# Fitting an antibody Fv to a conger eel galectin

The target is a galectin from Conger conger: MTVEFKNMSFKSGMELKVTGSPNKNASRFVIEVRESDENIALHFTPTFCGVIIMNSMKDGVWGEEVRSSHFPYQCLQEFVVTITFTDTAFYINLHDGHMLEFPNRLQKMRYDFIKIFDDVKVNGMDMK

The starting Fv, numbered sequentially along VH and along VL: VH: QVQLVQSGGEVKKPGASVKVSCKASGYTFTKRILSWVRQAPGQGLEWMGWIFALLGFTNYEQKFQGRVTMTTDTSTGTAYMELRSLTSDDTAVYYCARSKESKDTVSILHEFDVWGQGTTVTVSS VL: DIQLTQSPDSLAVSLGERATINCKSSQSLLDFVKGKNKLAWYQQKPGQPPKLLIYWASTRASGVPDRFSGSGSGTDFTLTISSLQAEDVAVYYCQQYYSGPYTFGGGTKVDIK

Here is the predicted structure of the unmutated complex.
Amino acid sequence: MTVEFKNMSFKSGMELKVTGSPNKNASRFVIEVRESDENIALHFTPTFCGVIIMNSMKDGVWGEEVRSSHFPYQCLQEFVVTITFTDTAFYINLHDGHMLEFPNRLQKMRYDFIKIFDDVKVNGMDMK
Amino acid sequence: QVQLVQSGGEVKKPGASVKVSCKASGYTFTKRILSWVRQAPGQGLEWMGWIFALLGFTNYEQKFQGRVTMTTDTSTGTAYMELRSLTSDDTAVYYCARSKESKDTVSILHEFDVWGQGTTVTVSS
Amino acid sequence: DIQLTQSPDSLAVSLGERATINCKSSQSLLDFVKGKNKLAWYQQKPGQPPKLLIYWASTRASGVPDRFSGSGSGTDFTLTISSLQAEDVAVYYCQQYYSGPYTFGGGTKVDIK
Repeated sequence: MTVEFKNMSFKSGMELKVTGSPNKNASRFVIEVRESDENIALHFTPTFCGVIIMNSMKDGVWGEEVRSSHFPYQCLQEFVVTITFTDTAFYINLHDGHMLEFPNRLQKMRYDFIKIFDDVKVNGMDMK
Repeated sequence: QVQLVQSGGEVKKPGASVKVSCKASGYTFTKRILSWVRQAPGQGLEWMGWIFALLGFTNYEQKFQGRVTMTTDTSTGTAYMELRSLTSDDTAVYYCARSKESKDTVSILHEFDVWGQGTTVTVSS
Repeated sequence: DIQLTQSPDSLAVSLGERATINCKSSQSLLDFVKGKNKLAWYQQKPGQPPKLLIYWASTRASGVPDRFSGSGSGTDFTLTISSLQAEDVAVYYCQQYYSGPYTFGGGTKVDIK
């Protein structure tokens, strides 16, 4: 499934809360915070081999991949993830007592596009 | 010099609340997780929860969910832990502890490299 | 939640002899991305807060004497004091920081025999 949210005005210090359920036999799902198709500030990818992979894209070029061995996702089980950022970093609260940090490599204070796709059902999204 | 200095000991009656302070110095307060850990007399260490001051994120151990509130005052570099509806089982020494910083950008959960001196809370009728 | 079981509960060791403390985890603490185990050891002397001794299962914290060493991997971990000194009388705790909630072992009291 692919869900795109445009004109979101996601500003530094705001919280983006995503509620979803991975599909049956999910391979991966992706949450992106974007400036454009070629400029992706956060590419957050739980992969069902048991690793979370994070990256960014600047002018169509992927940056250095960052991986986490912490993997709290199960197929068909609802999850919550809350994303916020500063000028220097994204903070991803996994709501199981674990939180990840990923650099804000584009260094923008506002991102207008959210994309959620692959093996996930989006149950809700809230921004405050 | 990195320090965590806690408020003084308190005696409380059952049903009351206590608010313990932890003043941090010598590091960037907002970029570190601060945990609260308690120790009943003659017992082991029990983690209560953490706060990340930069974003106001908290995570509480389930046993304390609904009874504990952790807050910060970033202008003074001070963390607070409030425990409500006290019983005699809450008699303990309460510590604040700082998570060690890692240069990795993956996880902010780390071991505790600096501890406060502890605050004794006694709950008796 | 990850449970940590320490053994023994208490230990009496002659001055200058080796003390060995075990910590067993209910699941692996190996961060396979970093190739390191997220386990720490703390020392707590009477009337004092805990003090960090070892992290990543085997790395000594700054200022910790060489007689303290950590070993093990996955689920089984050991703290060794190679030559016990009088100032080492304390309770020792293992702690996992692999996932939340953080958990501690029950502690091992070390005394001089």

Nothing here is measured in an assay; all structures and effects on binding are a model's predictions.

## CDR-H2 and target E15

What does VH F57Y + VL D31N do? VH F57 lies against target E15, T84, N93 and M99, while VL D31 hydrogen-bonds to target S69. The mutant is a poorer predicted binder, so the parent sequence stays. Tyrosine gains a hydrogen bond to E15 but loses T84 and N93, and asparagine only grazes S69. Either loss could outweigh the new bond.

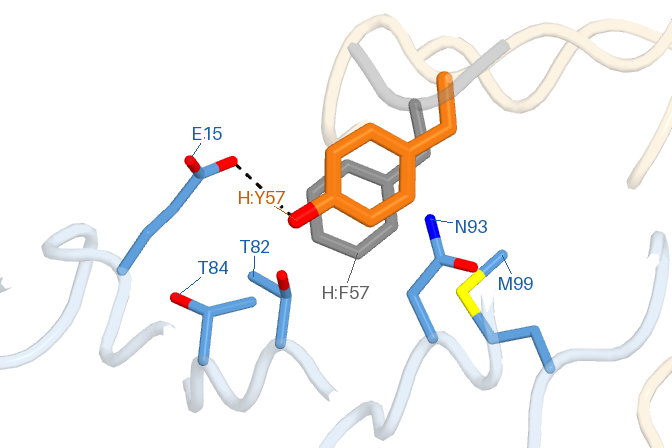
VH F57Y near target E15, T84, N93 and M99, with the old side chain gray, the new one orange and target residues blue. The close-ups each come from a single predicted structure, whose polar contacts are dashed; only those that persist from model to model count as bonds in the text.

How does VH F57W fare, replacing that same phenylalanine over target E15, T84, N93 and M99? It is predicted to improve binding greatly and becomes the parent sequence. Tryptophan keeps all four neighbors, adds target T82, Y91 and I92, and hydrogen-bonds to E15. A backbone bond from VH I108 to target M99 is lost, but the indole probably more than compensates, covering more strand surface while offering its NH to the glutamate.

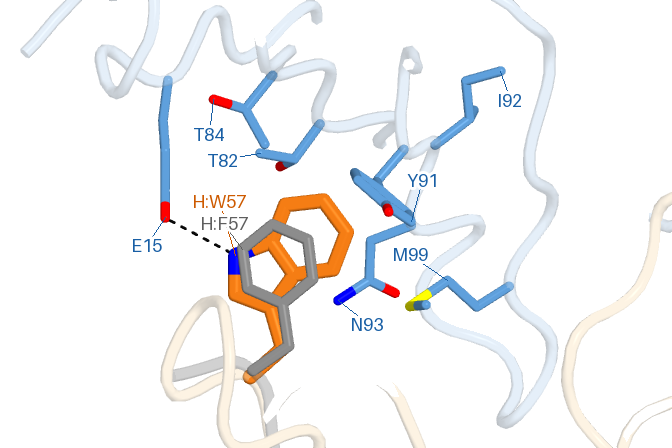
VH F57W among target E15, T82, T84, Y91, I92, N93 and M99.

## CDR-H3 between target S68 and E101

What comes of VH V106P + S107D? V106 touches target M54, V66 and S68 and makes a backbone hydrogen bond with target E101; S107 hydrogen-bonds to target H98. This mutant is more likely to bind, by the model, and both replacements carry forward.

Proline keeps the valine's contacts and adds target R67, while aspartate bonds to both S68 and H98. The VH I108 backbone bond returns and VL Y102 bonds to the backbone of target G97, though VH I108 and L109 each give up a side contact. The extra hydrogen bonds may anchor the loop, but the two replacements' shares cannot be separated here.

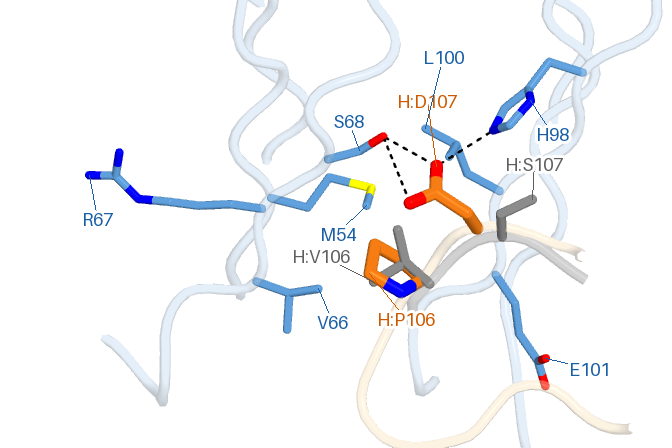
VH V106P + S107D with target M54, V66, R67, S68, H98 and E101.

What about VH P106A, at the proline resting on target M54, V66, R67 and S68? Predicted binding is about the same, and proline stays. Alanine gives up that packing but retains the backbone bond to target E101, suggesting that the main chain matters more here than the side chain.

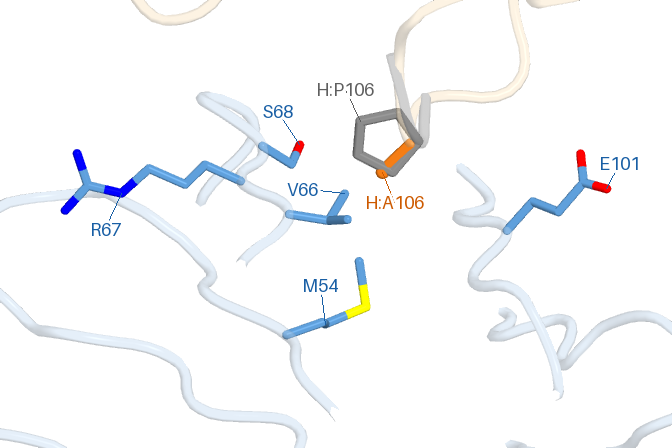
VH P106A beside target M54, V66, R67, S68 and E101.

## Around target Y91, H98 and S69

What follows from VH L55F + D107G? L55 sits on target T84 and Y91, and D107 bonds to target S68 and H98. The pair is predicted to impair binding and is dropped. Phenylalanine touches the same residues as leucine, whereas glycine loses both hydrogen bonds, and the VL Y102 bond to target G97 goes too. Lost polar anchoring and a looser loop are plausible causes, though the bulkier F55 could contribute.

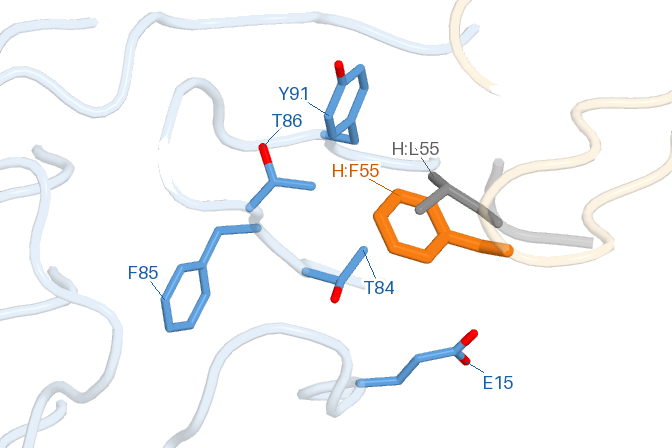
VH L55F near target T84, T86 and Y91.

What does VL F32L change, where the ring meets target V51 and S69? By the model, the mutant is about as likely to bind as the parent sequence, which is kept. Leucine loses V51 and merely brushes S69, so this aromatic contact seems to contribute little.

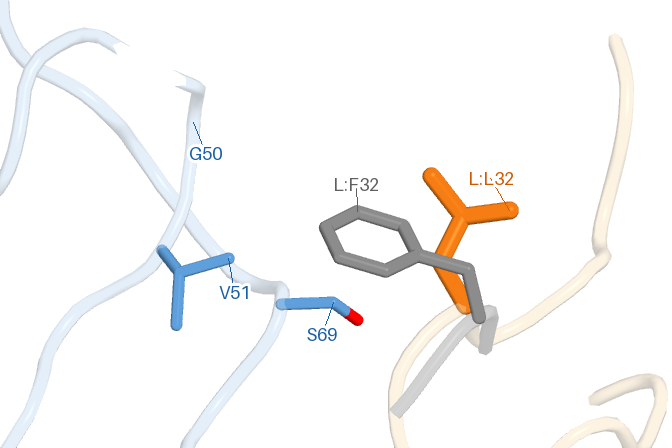
VL F32L by target G50, V51 and S69.

And VH F52M, replacing a ring that contacts target Y91 and M99? The binding prediction hardly moves, and F52 remains. Methionine holds on to Y91 alone; a flexible hydrophobic chain may be enough here.

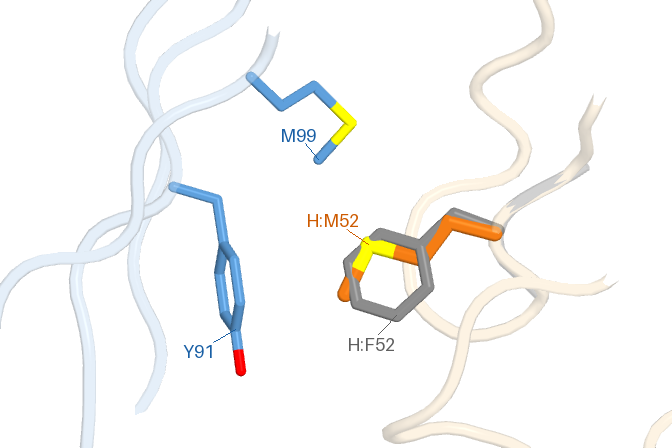
VH F52M next to target Y91 and M99.

How does VH I108L compare? The isoleucine leans on target M99 and shares a backbone hydrogen bond with it. The mutant is neither a better nor a poorer predicted binder, so it is not adopted. Leucine preserves both interactions and also reaches target Y91 and E101, a reminder that added contacts need not add predicted strength.

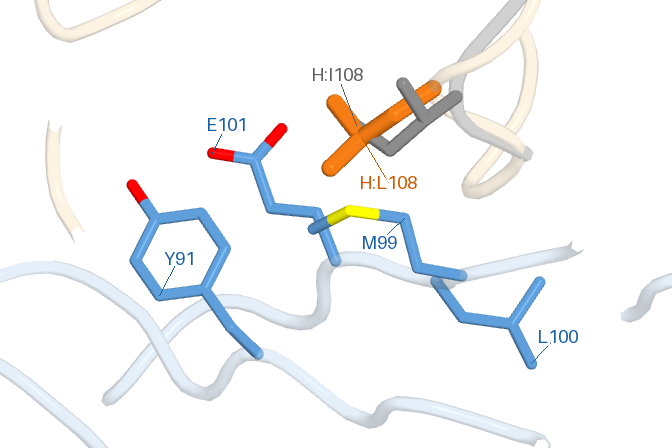
VH I108L with target Y91, M99, L100 and E101.

What happens with VL V33L, whose valine touches target R67 and S69? Predicted binding stays level, and the parent sequence is unchanged. The longer side chain extends to target V51 and S68, but covering more of this largely polar patch apparently earns little.

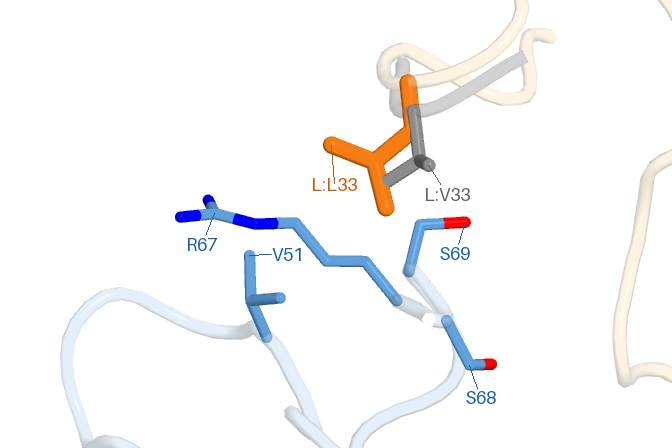
VL V33L alongside target V51, R67, S68 and S69.

## CDR-H2 paired with other loops

What is the effect of VH L54A + VL V33P? L54 rests on target Y91, and V33 on target R67 and S69. The mutant is far less likely to bind, by the model, and is set aside. Alanine has no stable contact with the target, and VL Y102 loses its bond to target G97. Proline keeps the valine's neighbors, yet it removes a backbone NH and could strain CDR-L1. That strain, the reduced cover on Y91, or both might explain the drop.

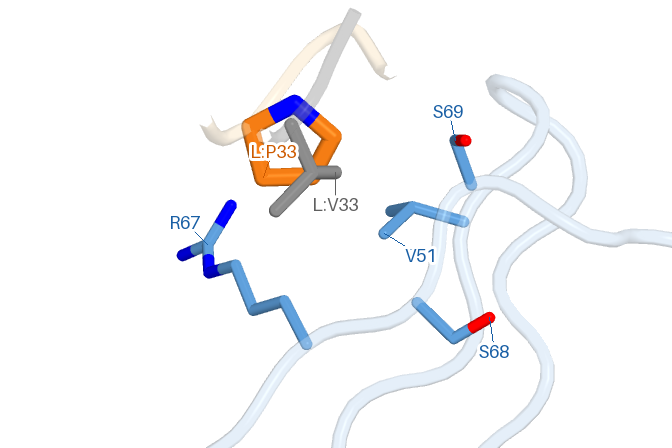
VL V33P near target V51, R67, S68 and S69.

Where does VH F52L + VL D31S lead? F52 spans target Y91 and M99, while D31 bonds to target S69. The result is a much poorer predicted binder, and neither replacement is kept.

Leucine retains only M99, and serine still bonds to S69. VH W57 loses target I92 and VL Y102 its bond to target G97, while CDR-H3 picks up contacts with target Y91 and L100. Since F52M kept Y91 and was tolerated, that contact may matter, as may the charge of D31. The contacts alone do not account for so large a fall.

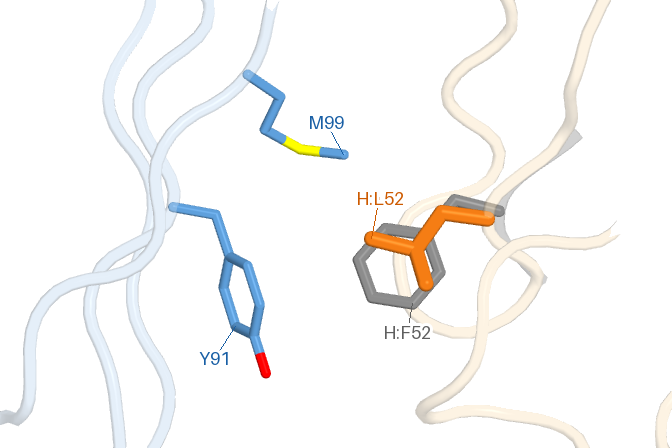
VH F52L beside target Y91 and M99.

What about VH W57I + D107H? W57 bonds to target E15 and covers T84, Y91, I92, N93 and M99; D107 bonds to target S68 and H98. Together the replacements are predicted to impair binding severely, so the parent sequence stands. Isoleucine only skims N93 and M99. Histidine keeps the S68 bond and touches target L100 but lets go of H98. Given what F57W achieves alone, losing the indole is probably a major cause.

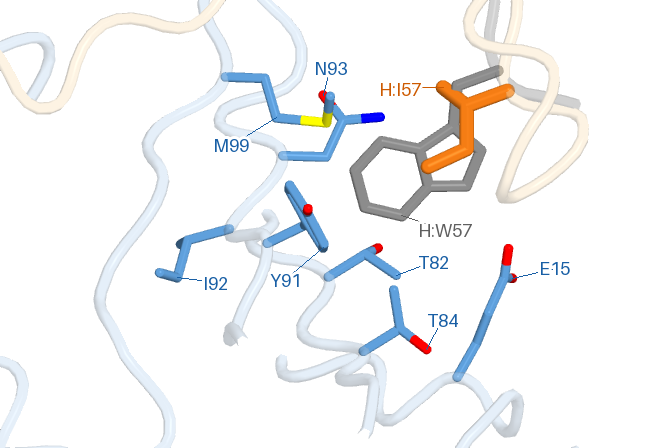
VH W57I among target E15, T84, Y91, I92, N93 and M99.

## The target strand from M99 to E101

What does VH E101R + I108F bring? VH E101 has no lasting contact with the target, and I108 meets target M99 through both side chain and backbone. This is a better predicted binder, and it takes over as the parent sequence.

The arginine forms a salt bridge with target E101, turning a possible repulsion between glutamates into an attraction. Phenylalanine keeps the M99 interactions and spreads over target Y91, L100 and E101, while VH P106 and D107 also reach L100. Charge pairing and fuller packing could both help; neither is tested alone.

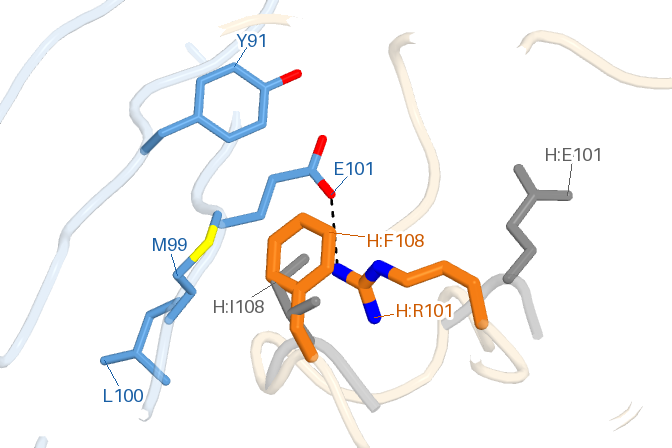
VH E101R + I108F facing target Y91, M99, L100 and E101.

How does VH F108L + VL D31F turn out? F108 covers target Y91, M99, L100 and E101, and D31 bonds to target S69. The model rates this mutant less likely to bind, and it is not carried forward. Leucine loses L100 but keeps the backbone bond to M99. VL F31 lies against target S68 and S69 with no side-chain group to hydrogen-bond to them. Either the thinner packing or the missing bond could be responsible.

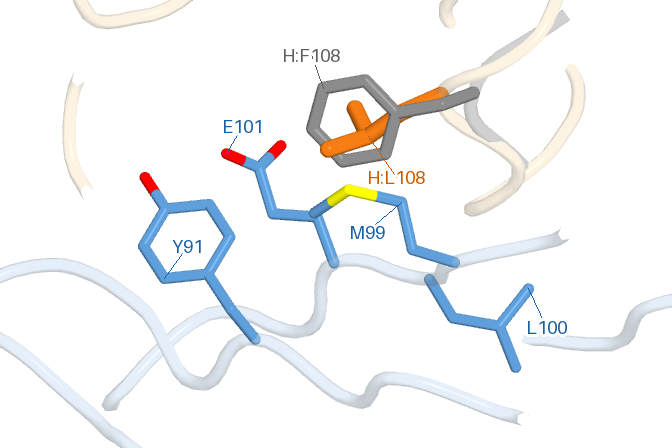
VH F108L with target Y91, M99, L100 and E101.

## The complete interface

The best design carries VH F57W + E101R + V106P + S107D + I108F, with VL unchanged. It is a far better predicted binder than the start, and its interface is modelled with confidence.

Its sequence is: VH: QVQLVQSGGEVKKPGASVKVSCKASGYTFTKRILSWVRQAPGQGLEWMGWIFALLGWTNYEQKFQGRVTMTTDTSTGTAYMELRSLTSDDTAVYYCARSKRSKDTPDFLHEFDVWGQGTTVTVSS VL: DIQLTQSPDSLAVSLGERATINCKSSQSLLDFVKGKNKLAWYQQKPGQPPKLLIYWASTRASGVPDRFSGSGSGTDFTLTISSLQAEDVAVYYCQQYYSGPYTFGGGTKVDIK

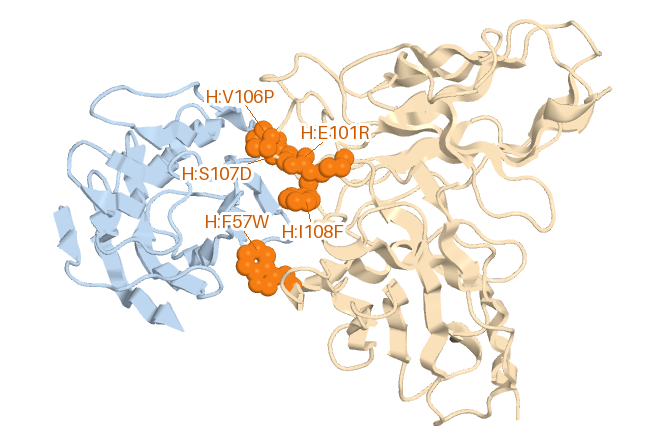
The final complex, with the target pale blue, the binder pale orange and side chains that differ from the start as orange spheres.

## What this galectin wants

The predictions most clearly favor tryptophan at VH 57, a broad ring that lies across target T84, Y91, N93 and M99 and donates a hydrogen bond to E15. Around it, they favor keeping hydrophobic cover on Y91 and M99 from VH F52, L54 and L55.

In CDR-H3, they favor backbone bonds from VH 106 and 108 to target E101 and M99, and aspartate at VH 107 bridging target S68 and H98. Arginine at VH 101 and phenylalanine at VH 108 are favored as a pair. VH W50 and VL Y102 complete the polar network at the backbone of target G97.

Keeping VL D31 opposite target S69 looks prudent: every mutant replacing it is a poorer predicted binder, though each has a second change. The other things to avoid also come from paired replacements: a small side chain at VH 54 or 57, leucine at VH 52, loss of the aspartate at VH 107, and proline at VL 33. The model leaves more freedom at VH 106, which accepts alanine, and at VL 32 and 33, which each accept leucine.